The target, a DUF4783 domain-containing protein from Algoriphagus: MIYLILAAFISLGNPVDEVKVESIDPIVEALDRGSSSELAQYFDSSIQLNLNGKQGSYSSSQAEQVLKEFFRQNPPNSFAVVYSSQKNSRVNSYVGNYQSINRLFKVFLKVNEKDNSIRLYSLEFVAG

The starting binder, a nanobody (VHH): QVQLVESGGGLVQAGGSLRLSCTASGYTGIFYTMAWYRQAPGKERELVAAIFEGGKAYYADSVKGRFTISRDNTKNTVSLQMDSLKPEDTAVYYCNARDGYKGDEPGPSFWGQGTQVTVSS

The two are predicted to dock like this:
């Protein structure tokens, strides 16, 4: 702990402790629980969905209802991120494995940063 | 040959409780999922609750907080404790069990014959 300039002067006018970009963990947890209402808290104003070939651009409330039905028919056993990629030194795309009661889905999600928070704007479930 | 047999259905007053049980025979191993579905007259069969081999449970919104699913893997039995029953819960309840995945494809599923649950107001 030798560089006290960061620690000791964190309280100076422009501290280094700027608001952190929210992690994707709450989105991952919502997917793992199959909760459209929890997931919808992180939607952008509109979101592109592809639910095993059923594609569309939806408002946040429409997407919540469409996903509620998807999770009802495909309750998850588990969801885990297996890959992420960066643009401009920020992680903005994720791939995960969604194991449901009926089938495995590869899940592709894309986020952007707005007002120091992460917003989900694309979500795709592809069987197999 | 796998067979699923449900028990515990019946007639109960609103606000009452029932416990359904389902035992599988003719299967060696642990099912990937065991689940309860229900079907009211004129309606499609719907998933009520499911429990995965690791113990994680899913509940339909209409039954969350009132129903509890559990399984006993040593007896290949799944149970559904149904509390605070409502007339809307009246249906034939079906037990379902599903074999594990073969690659990306889920294994076959098996169905019981169903047990009637009737909730009077």
């Amino acid at each position: 702990m030798i560089y006290l300039i960061l620690a000791a002067f964190i309280s100076l006018g422009n501290p280094v402790d700027e608001v952190k970009v929210e992690s994707i963990d709450p989105i991952v947890e919502a997917l793992d629980r199959g909760s459209s209402s929890e997931l919808a808290q992180y939607f952008d104003s509109s979101i592109q969905l592809n639910l095993n070939g059923k594609q569309g651009s939806y408002s946040s409330s429409q997407a919540e209802q469409v996903l509620k039905e998807f999770f009802r028919q495909n309750p998850p056993n588990s969801f885990a991120v297996v890959y992420s990629s960066q643009k401009n030194s920020r992680v903005n795309s994720y791939v995960g494995n969604y194991q449901s009661i009926n089938r495995l889905f590869k899940v592709f999600l894309k986020v952007n940063e707005k007002d120091n928070s992460i917003r989900l704007y694309s979500l795709e479930f592809v069987a197999g | 040959q796998v067979q699923l047999v449900e028990s515990g259905g019946g007639l109960v007053q609103a606000g009452g409780s029932l416990r359904l049980s389902c035992t599988a025979s003719g299967y060696t191993g642990i099912f990937y999922t065991m689940a309860w579905y229900r079907q009211a007259p004129g309606k499609e069969r719907e998933l009520v609750a499911a429990i995965f081999e690791g113990g994680k449970a899913y509940y339909a919104d209409s039954v969350k907080g009132r129903f509890t699913i559990s399984r006993d893997n040593t007896k290949n039995t799944v149970s559904l404790q149904m509390d605070s029953l409502k007339p809307e819960d009246t249906a034939v309840y079906y037990c379902n069990a599903r074999d594990g995945y073969k690659g990306d494809e889920p294994g076959p599923s098996f169905w019981g014959q169903g047990t009637q649950v009737t909730v009077s107001s």

The site centred on two target stretches, P75 to N77 and Q99 to L104, each part loop and part strand, flanked by the helical residues D32 and K68. All three of the nanobody's complementarity-determining regions (CDRs) took part, along with some framework residues. Numbering is sequential along each chain and follows no antibody scheme. All structures and binding outcomes described here were computed, not measured. Each step edited the baseline, meaning the best design so far, and was judged against it.

## Step 1: K56->F

Binder K56, in CDR2, formed a salt bridge with target D32 and hydrogen bonds to the target backbone at D32, P76 and N77. Replacing it with phenylalanine was predicted to be severely damaging. The variant had no reliable binding pose, probably because an uncharged ring could make none of these polar contacts.

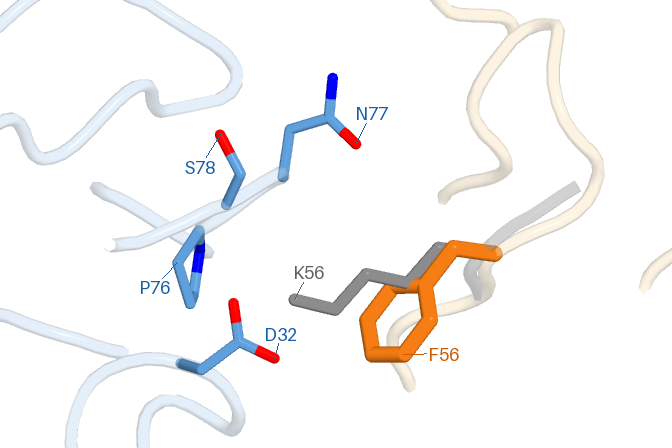
K56->F overlaid on the baseline pose, with the old side chain gray, the new one orange and target D32, P76, N77 and S78 blue. The close-ups each come from a single predicted structure, whose polar contacts are dashed; the text counts only contacts that most of the models share.

## Step 2: F52->M

Methionine replaced binder F52, a CDR2 residue that rested against target P76, N77 and I101. The modelled interaction got much weaker. The nanobody could no longer be placed with confidence, suggesting that a flexible chain was a poor substitute for the flat ring.

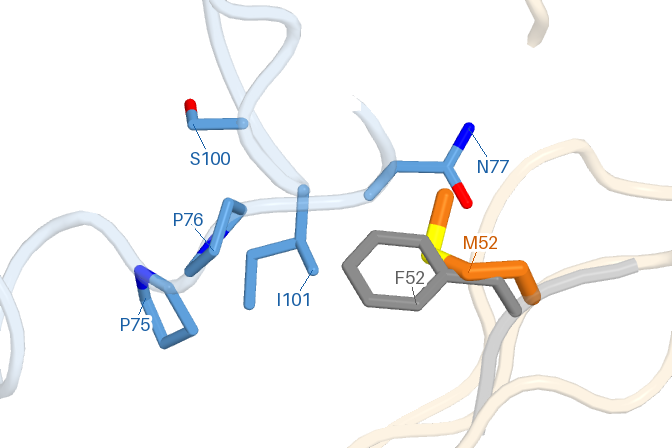
F52->M beside target P75, P76, N77, S100 and I101.

## Step 3: A50->D

Binder A50, also in CDR2, only grazed target I101. Aspartate here was predicted to be highly damaging. No dependable pose emerged, and a likely cause was the cost of burying a larger, charged group beside the hydrophobic isoleucine.

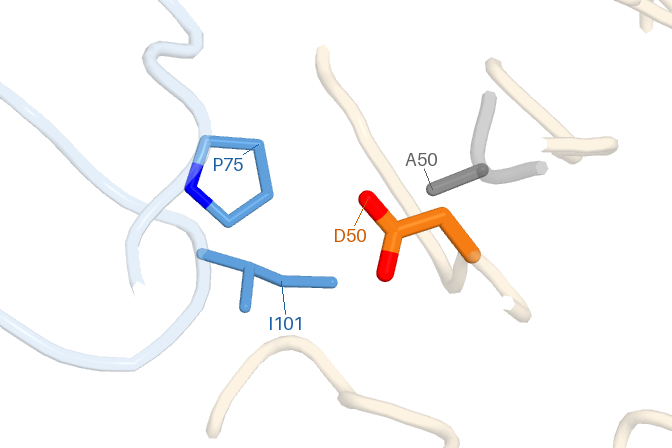
A50->D with target P75 and I101.

## Step 4: Y32->S

In CDR1, binder Y32 lay against target N77, Q99 and I101 and hydrogen-bonded to the S100 backbone. With serine in its place, the modelled interaction got weaker. Serine kept no consistent contact with the target, presumably being too short to reach it.

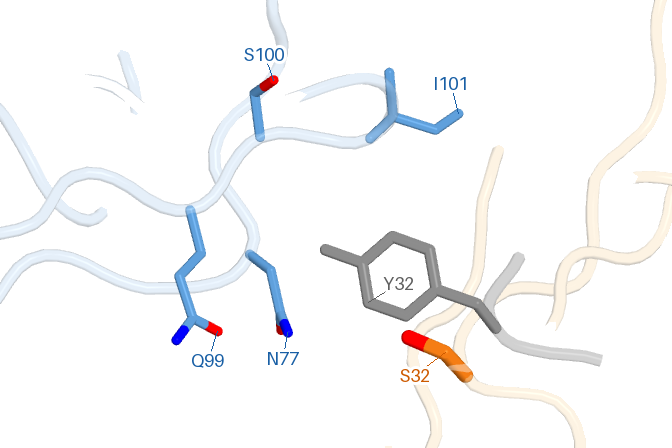
Y32->S with target N77, Q99, S100 and I101.

## Step 5: F52->L

This edit put leucine where the binder's F52 ring met target P76, N77 and I101. It was predicted to be very damaging. As with methionine, the pose became uncertain, implying that hydrophobicity alone was not enough here.

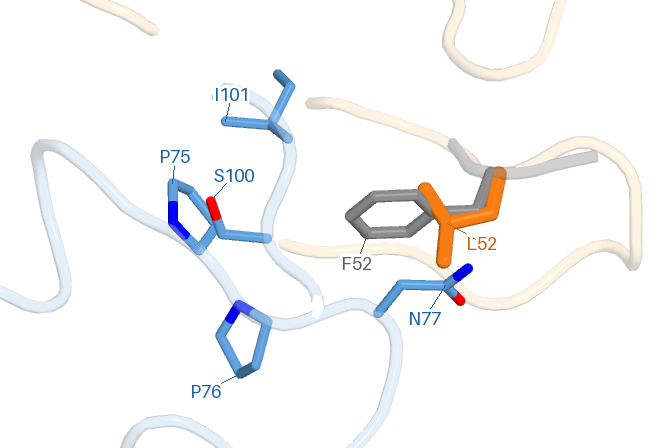
F52->L overlaid on the baseline pose, near target P75, P76, N77, S100 and I101.

## Step 6: Y101->F

Binder Y101, in CDR3, contacted target Q99, R103 and L104 and hydrogen-bonded to the backbone of S100 and R103. Removing its hydroxyl was predicted to be advantageous, and the edit entered the baseline.

Phenylalanine lost the hydrogen bonds but kept the packing and added target N102, which binder R98 now also leaned on. The extra packing may have outweighed the lost bonds in this design.

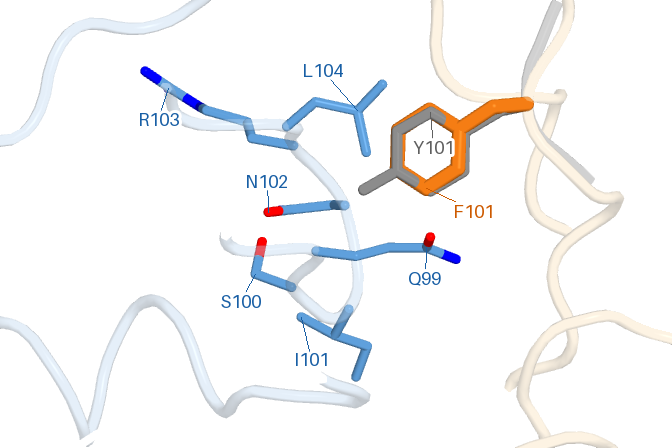
Y101->F against target Q99 through L104.

## Step 7: Y58->F

Binder Y58, in CDR2, touched target P75. When it became phenylalanine, the modelled interaction got stronger, and this edit was also carried forward.

The ring now nestled among target G34, F71, R72, P75 and P76, and binder E46 gained a salt bridge to target R72. Binder K56 lost its hydrogen bond to target P76, and binder D104 its contact with target G128. Without a hydroxyl to accommodate, the ring probably settled better between the helix and the prolines.

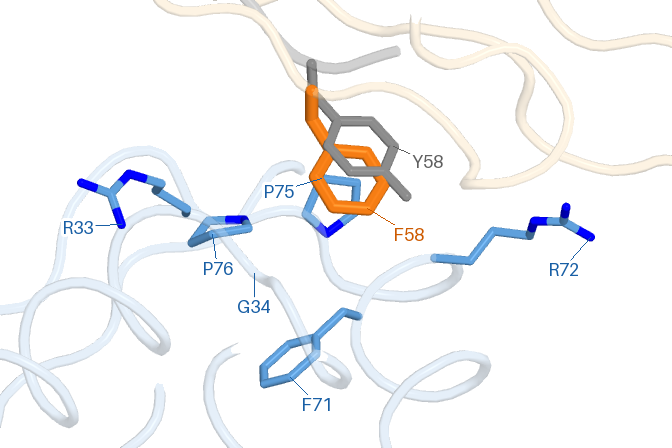
Y58->F among target R33, G34, F71, R72, P75 and P76.

## Step 8: Y32->N

Asparagine replaced binder Y32, which by now lay on target N77 and I101 and hydrogen-bonded to Q99 and the S100 backbone. The edit was predicted to be damaging. Asparagine merely brushed target N77 and Q99, so it apparently could not fill the ring's space, much like serine.

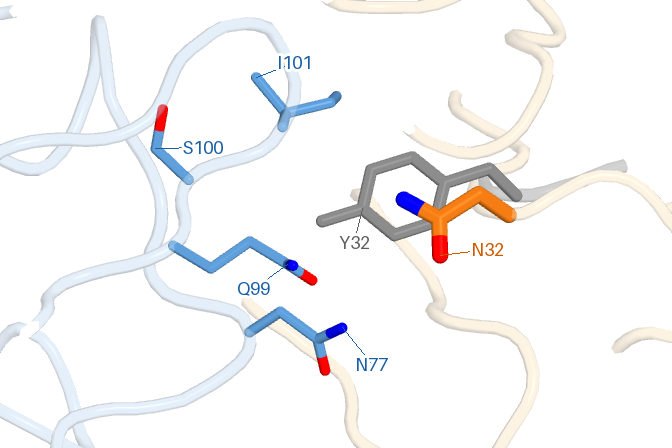
Y32->N with target N77, Q99, S100 and I101.

## Step 9: F101->Y

Binder F101, which sat against target Q99, N102, R103 and L104, was returned to tyrosine. The reversal was predicted to be tolerated, with little change, and the baseline kept phenylalanine.

Tyrosine regained its hydrogen bonds to the target backbone and this time also reached N102. That may explain the difference from step 6: given the same packing, the hydroxyl seemed to matter little.

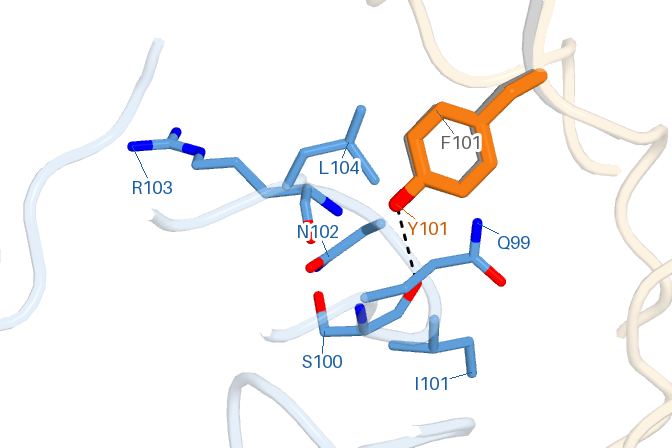
F101->Y against target Q99 through L104.

## Step 10: R98->L

Binder R98, in CDR3, rested on target N102. Changing it to leucine made the modelled interaction much weaker. Leucine only skimmed target I101 and N102, and contacts shifted elsewhere, with binder Y32 leaving target I101 and binder F58 leaving target G34. Arginine's reach and polar tip may have helped seat this target loop.

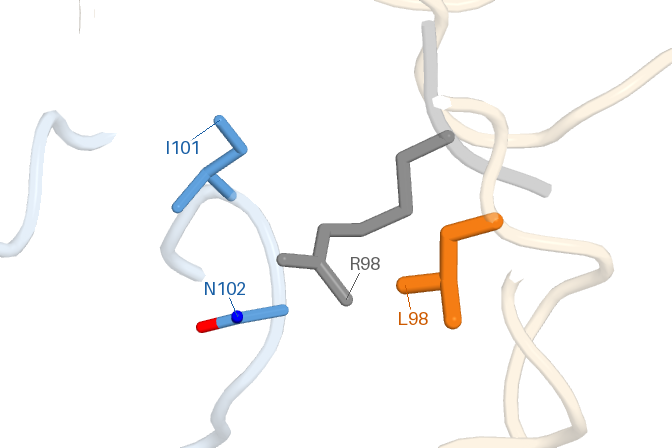
R98->L beside target I101 and N102.

## Step 11: F52->Y

This edit added a hydroxyl to binder F52, then in contact with target P75, P76, N77 and I101. It was predicted to be severely damaging.

Tyrosine hydrogen-bonded to the target backbone at P75 and I101 and lay against P76, N77, S100 and I101, so the contacts alone did not explain the loss. Perhaps fitting and desolvating the hydroxyl cost more than its bonds returned.

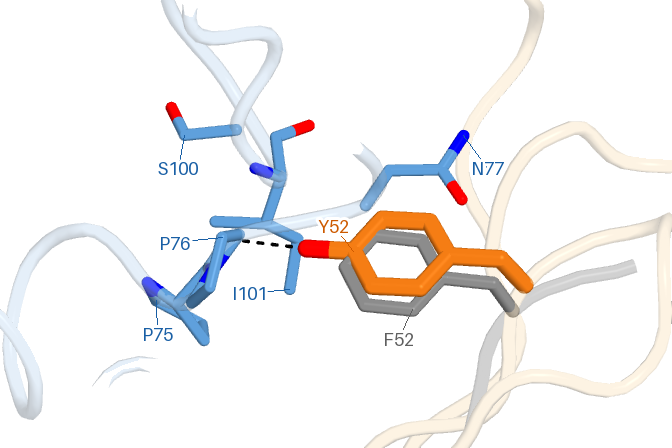
F52->Y beside target P75, P76, N77, S100 and I101.

## Step 12: T33->L

Binder T33, in CDR1, touched target I101. With leucine there, the modelled interaction got far weaker. Leucine still met I101, but among other rearrangements binder E46 lost its salt bridge to target R72, and binder L47 lost target P75. The bulkier side chain may have levered the framework away.

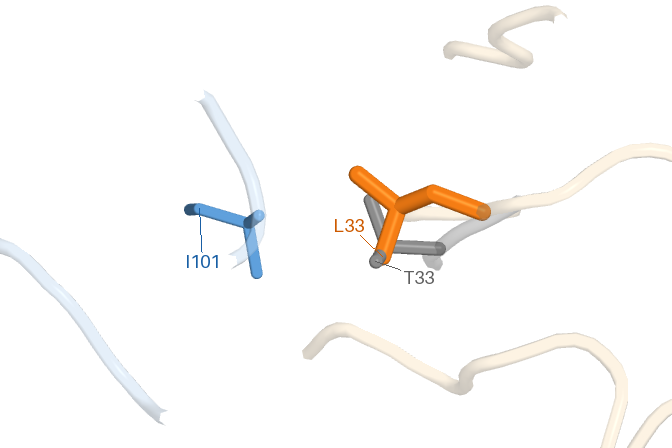
T33->L next to target I101.

## Step 13: T33->A

Binder T33, still against target I101, was next changed to alanine. This was predicted to be advantageous and became part of the baseline. Alanine preserved the contact, while binder R98 gained a hydrogen bond to the backbone of target I101. Together with step 12, this suggested that the isoleucine needed room.

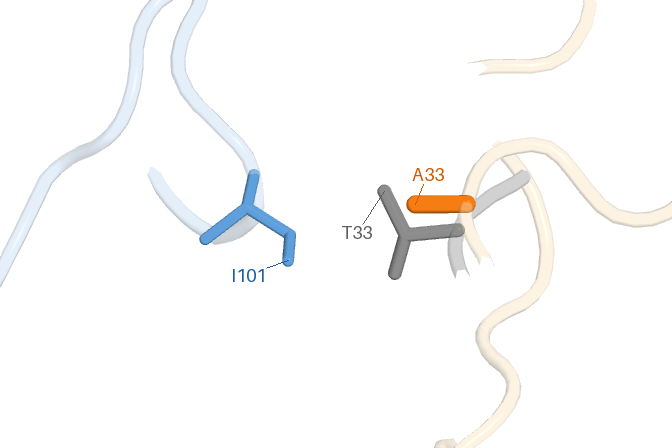
T33->A next to target I101.

## Step 14: F58->Y

The hydroxyl was restored to binder F58, whose ring contacted target G34, F71, R72, P75 and P76. The modelled interaction got weaker.

Tyrosine hydrogen-bonded to the target backbone at F71 and R72 but no longer packed against F71, and binder F52 lost target P75. Consistent with step 7, this patch seemed to favor nonpolar packing over added hydrogen bonds.

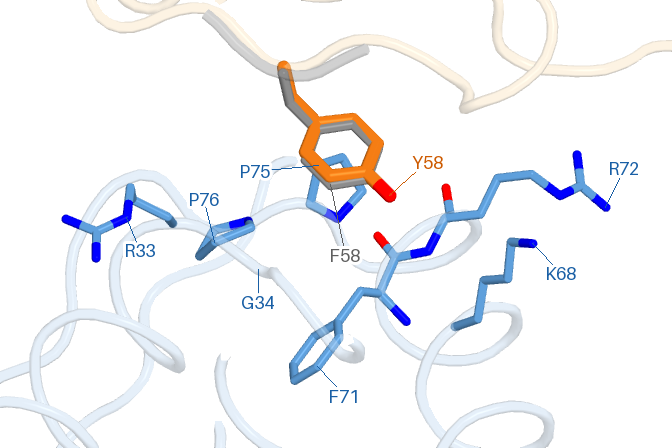
F58->Y among target R33, G34, K68, F71, R72, P75 and P76.

## Step 15: Y32->F

Binder Y32 covered target N77, Q99 and I101, with hydrogen bonds to Q99 and the S100 backbone. Phenylalanine was predicted to be tolerated, performing about equally, and tyrosine stayed in the baseline. The new ring kept the same packing partners without the bonds. Given the serine and asparagine results, the ring was probably what counted.

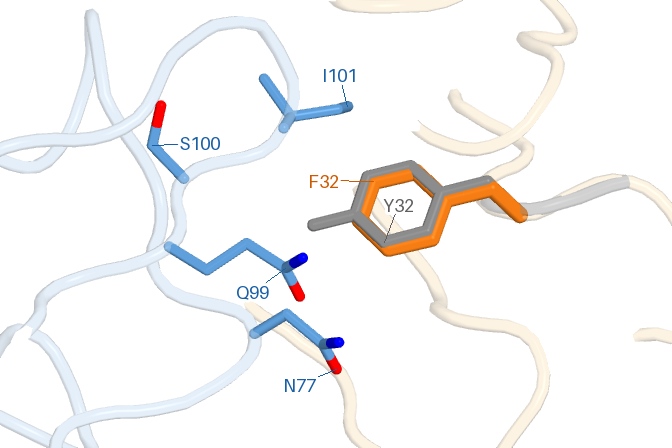
Y32->F with target N77, Q99, S100 and I101.

## Step 16: F52->L

Leucine was tried again at binder F52, which in this baseline touched target P75, P76, N77 and I101. The modelled interaction got much weaker. Once more no trustworthy pose was found, so the intervening edits had apparently not relaxed the need for phenylalanine.

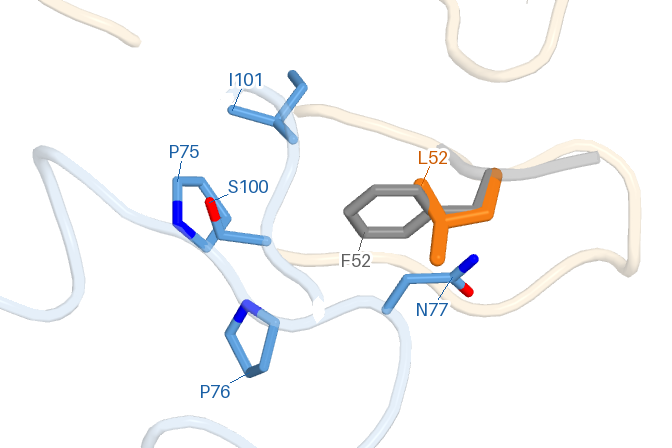
F52->L overlaid on the baseline pose, near target P75, P76, N77, S100 and I101.

## The resulting design

The best design carried T33->A + Y58->F + Y101->F, and its modelled interaction was much stronger than the starting one, with a confidently predicted interface.

Its sequence: QVQLVESGGGLVQAGGSLRLSCTASGYTGIFYAMAWYRQAPGKERELVAAIFEGGKAFYADSVKGRFTISRDNTKNTVSLQMDSLKPEDTAVYYCNARDGFKGDEPGPSFWGQGTQVTVSS

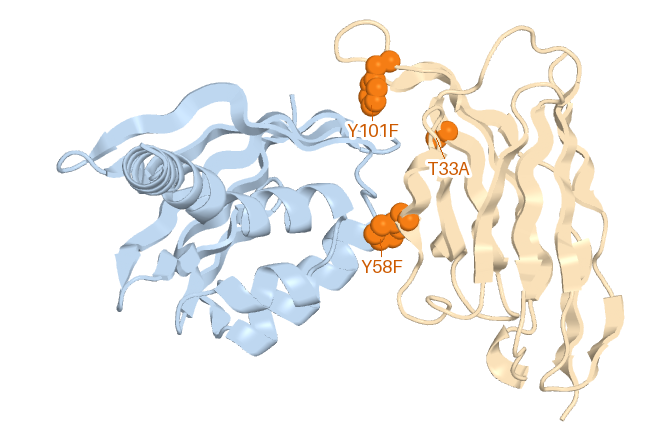
The final complex, with the target pale blue, the binder pale orange and the side chains of T33->A + Y58->F + Y101->F as orange spheres.

## What the target wants

The predictions favored aromatic packing around the target's P75 to N77 and Q99 to L104 stretches. Binder position 52 accepted only phenylalanine among the residues tried, and position 58 preferred it to tyrosine. Either ring served at binder position 32 and, once F58 was present, at 101.

Around these rings, the predictions favored long, basic binder side chains: K56 for target D32 and the nearby backbone, and R98 for the target loop at I101 and N102. Facing target I101, binder positions 33 and 50 did best as alanine.

The edits to avoid, by these predictions, were added bulk at binder position 33, an acid at 50, short polar residues at 32, and hydrophobic replacements for K56 or R98. Hydroxyls at 52 and 58 were also disfavored, even when they made new hydrogen bonds to the target.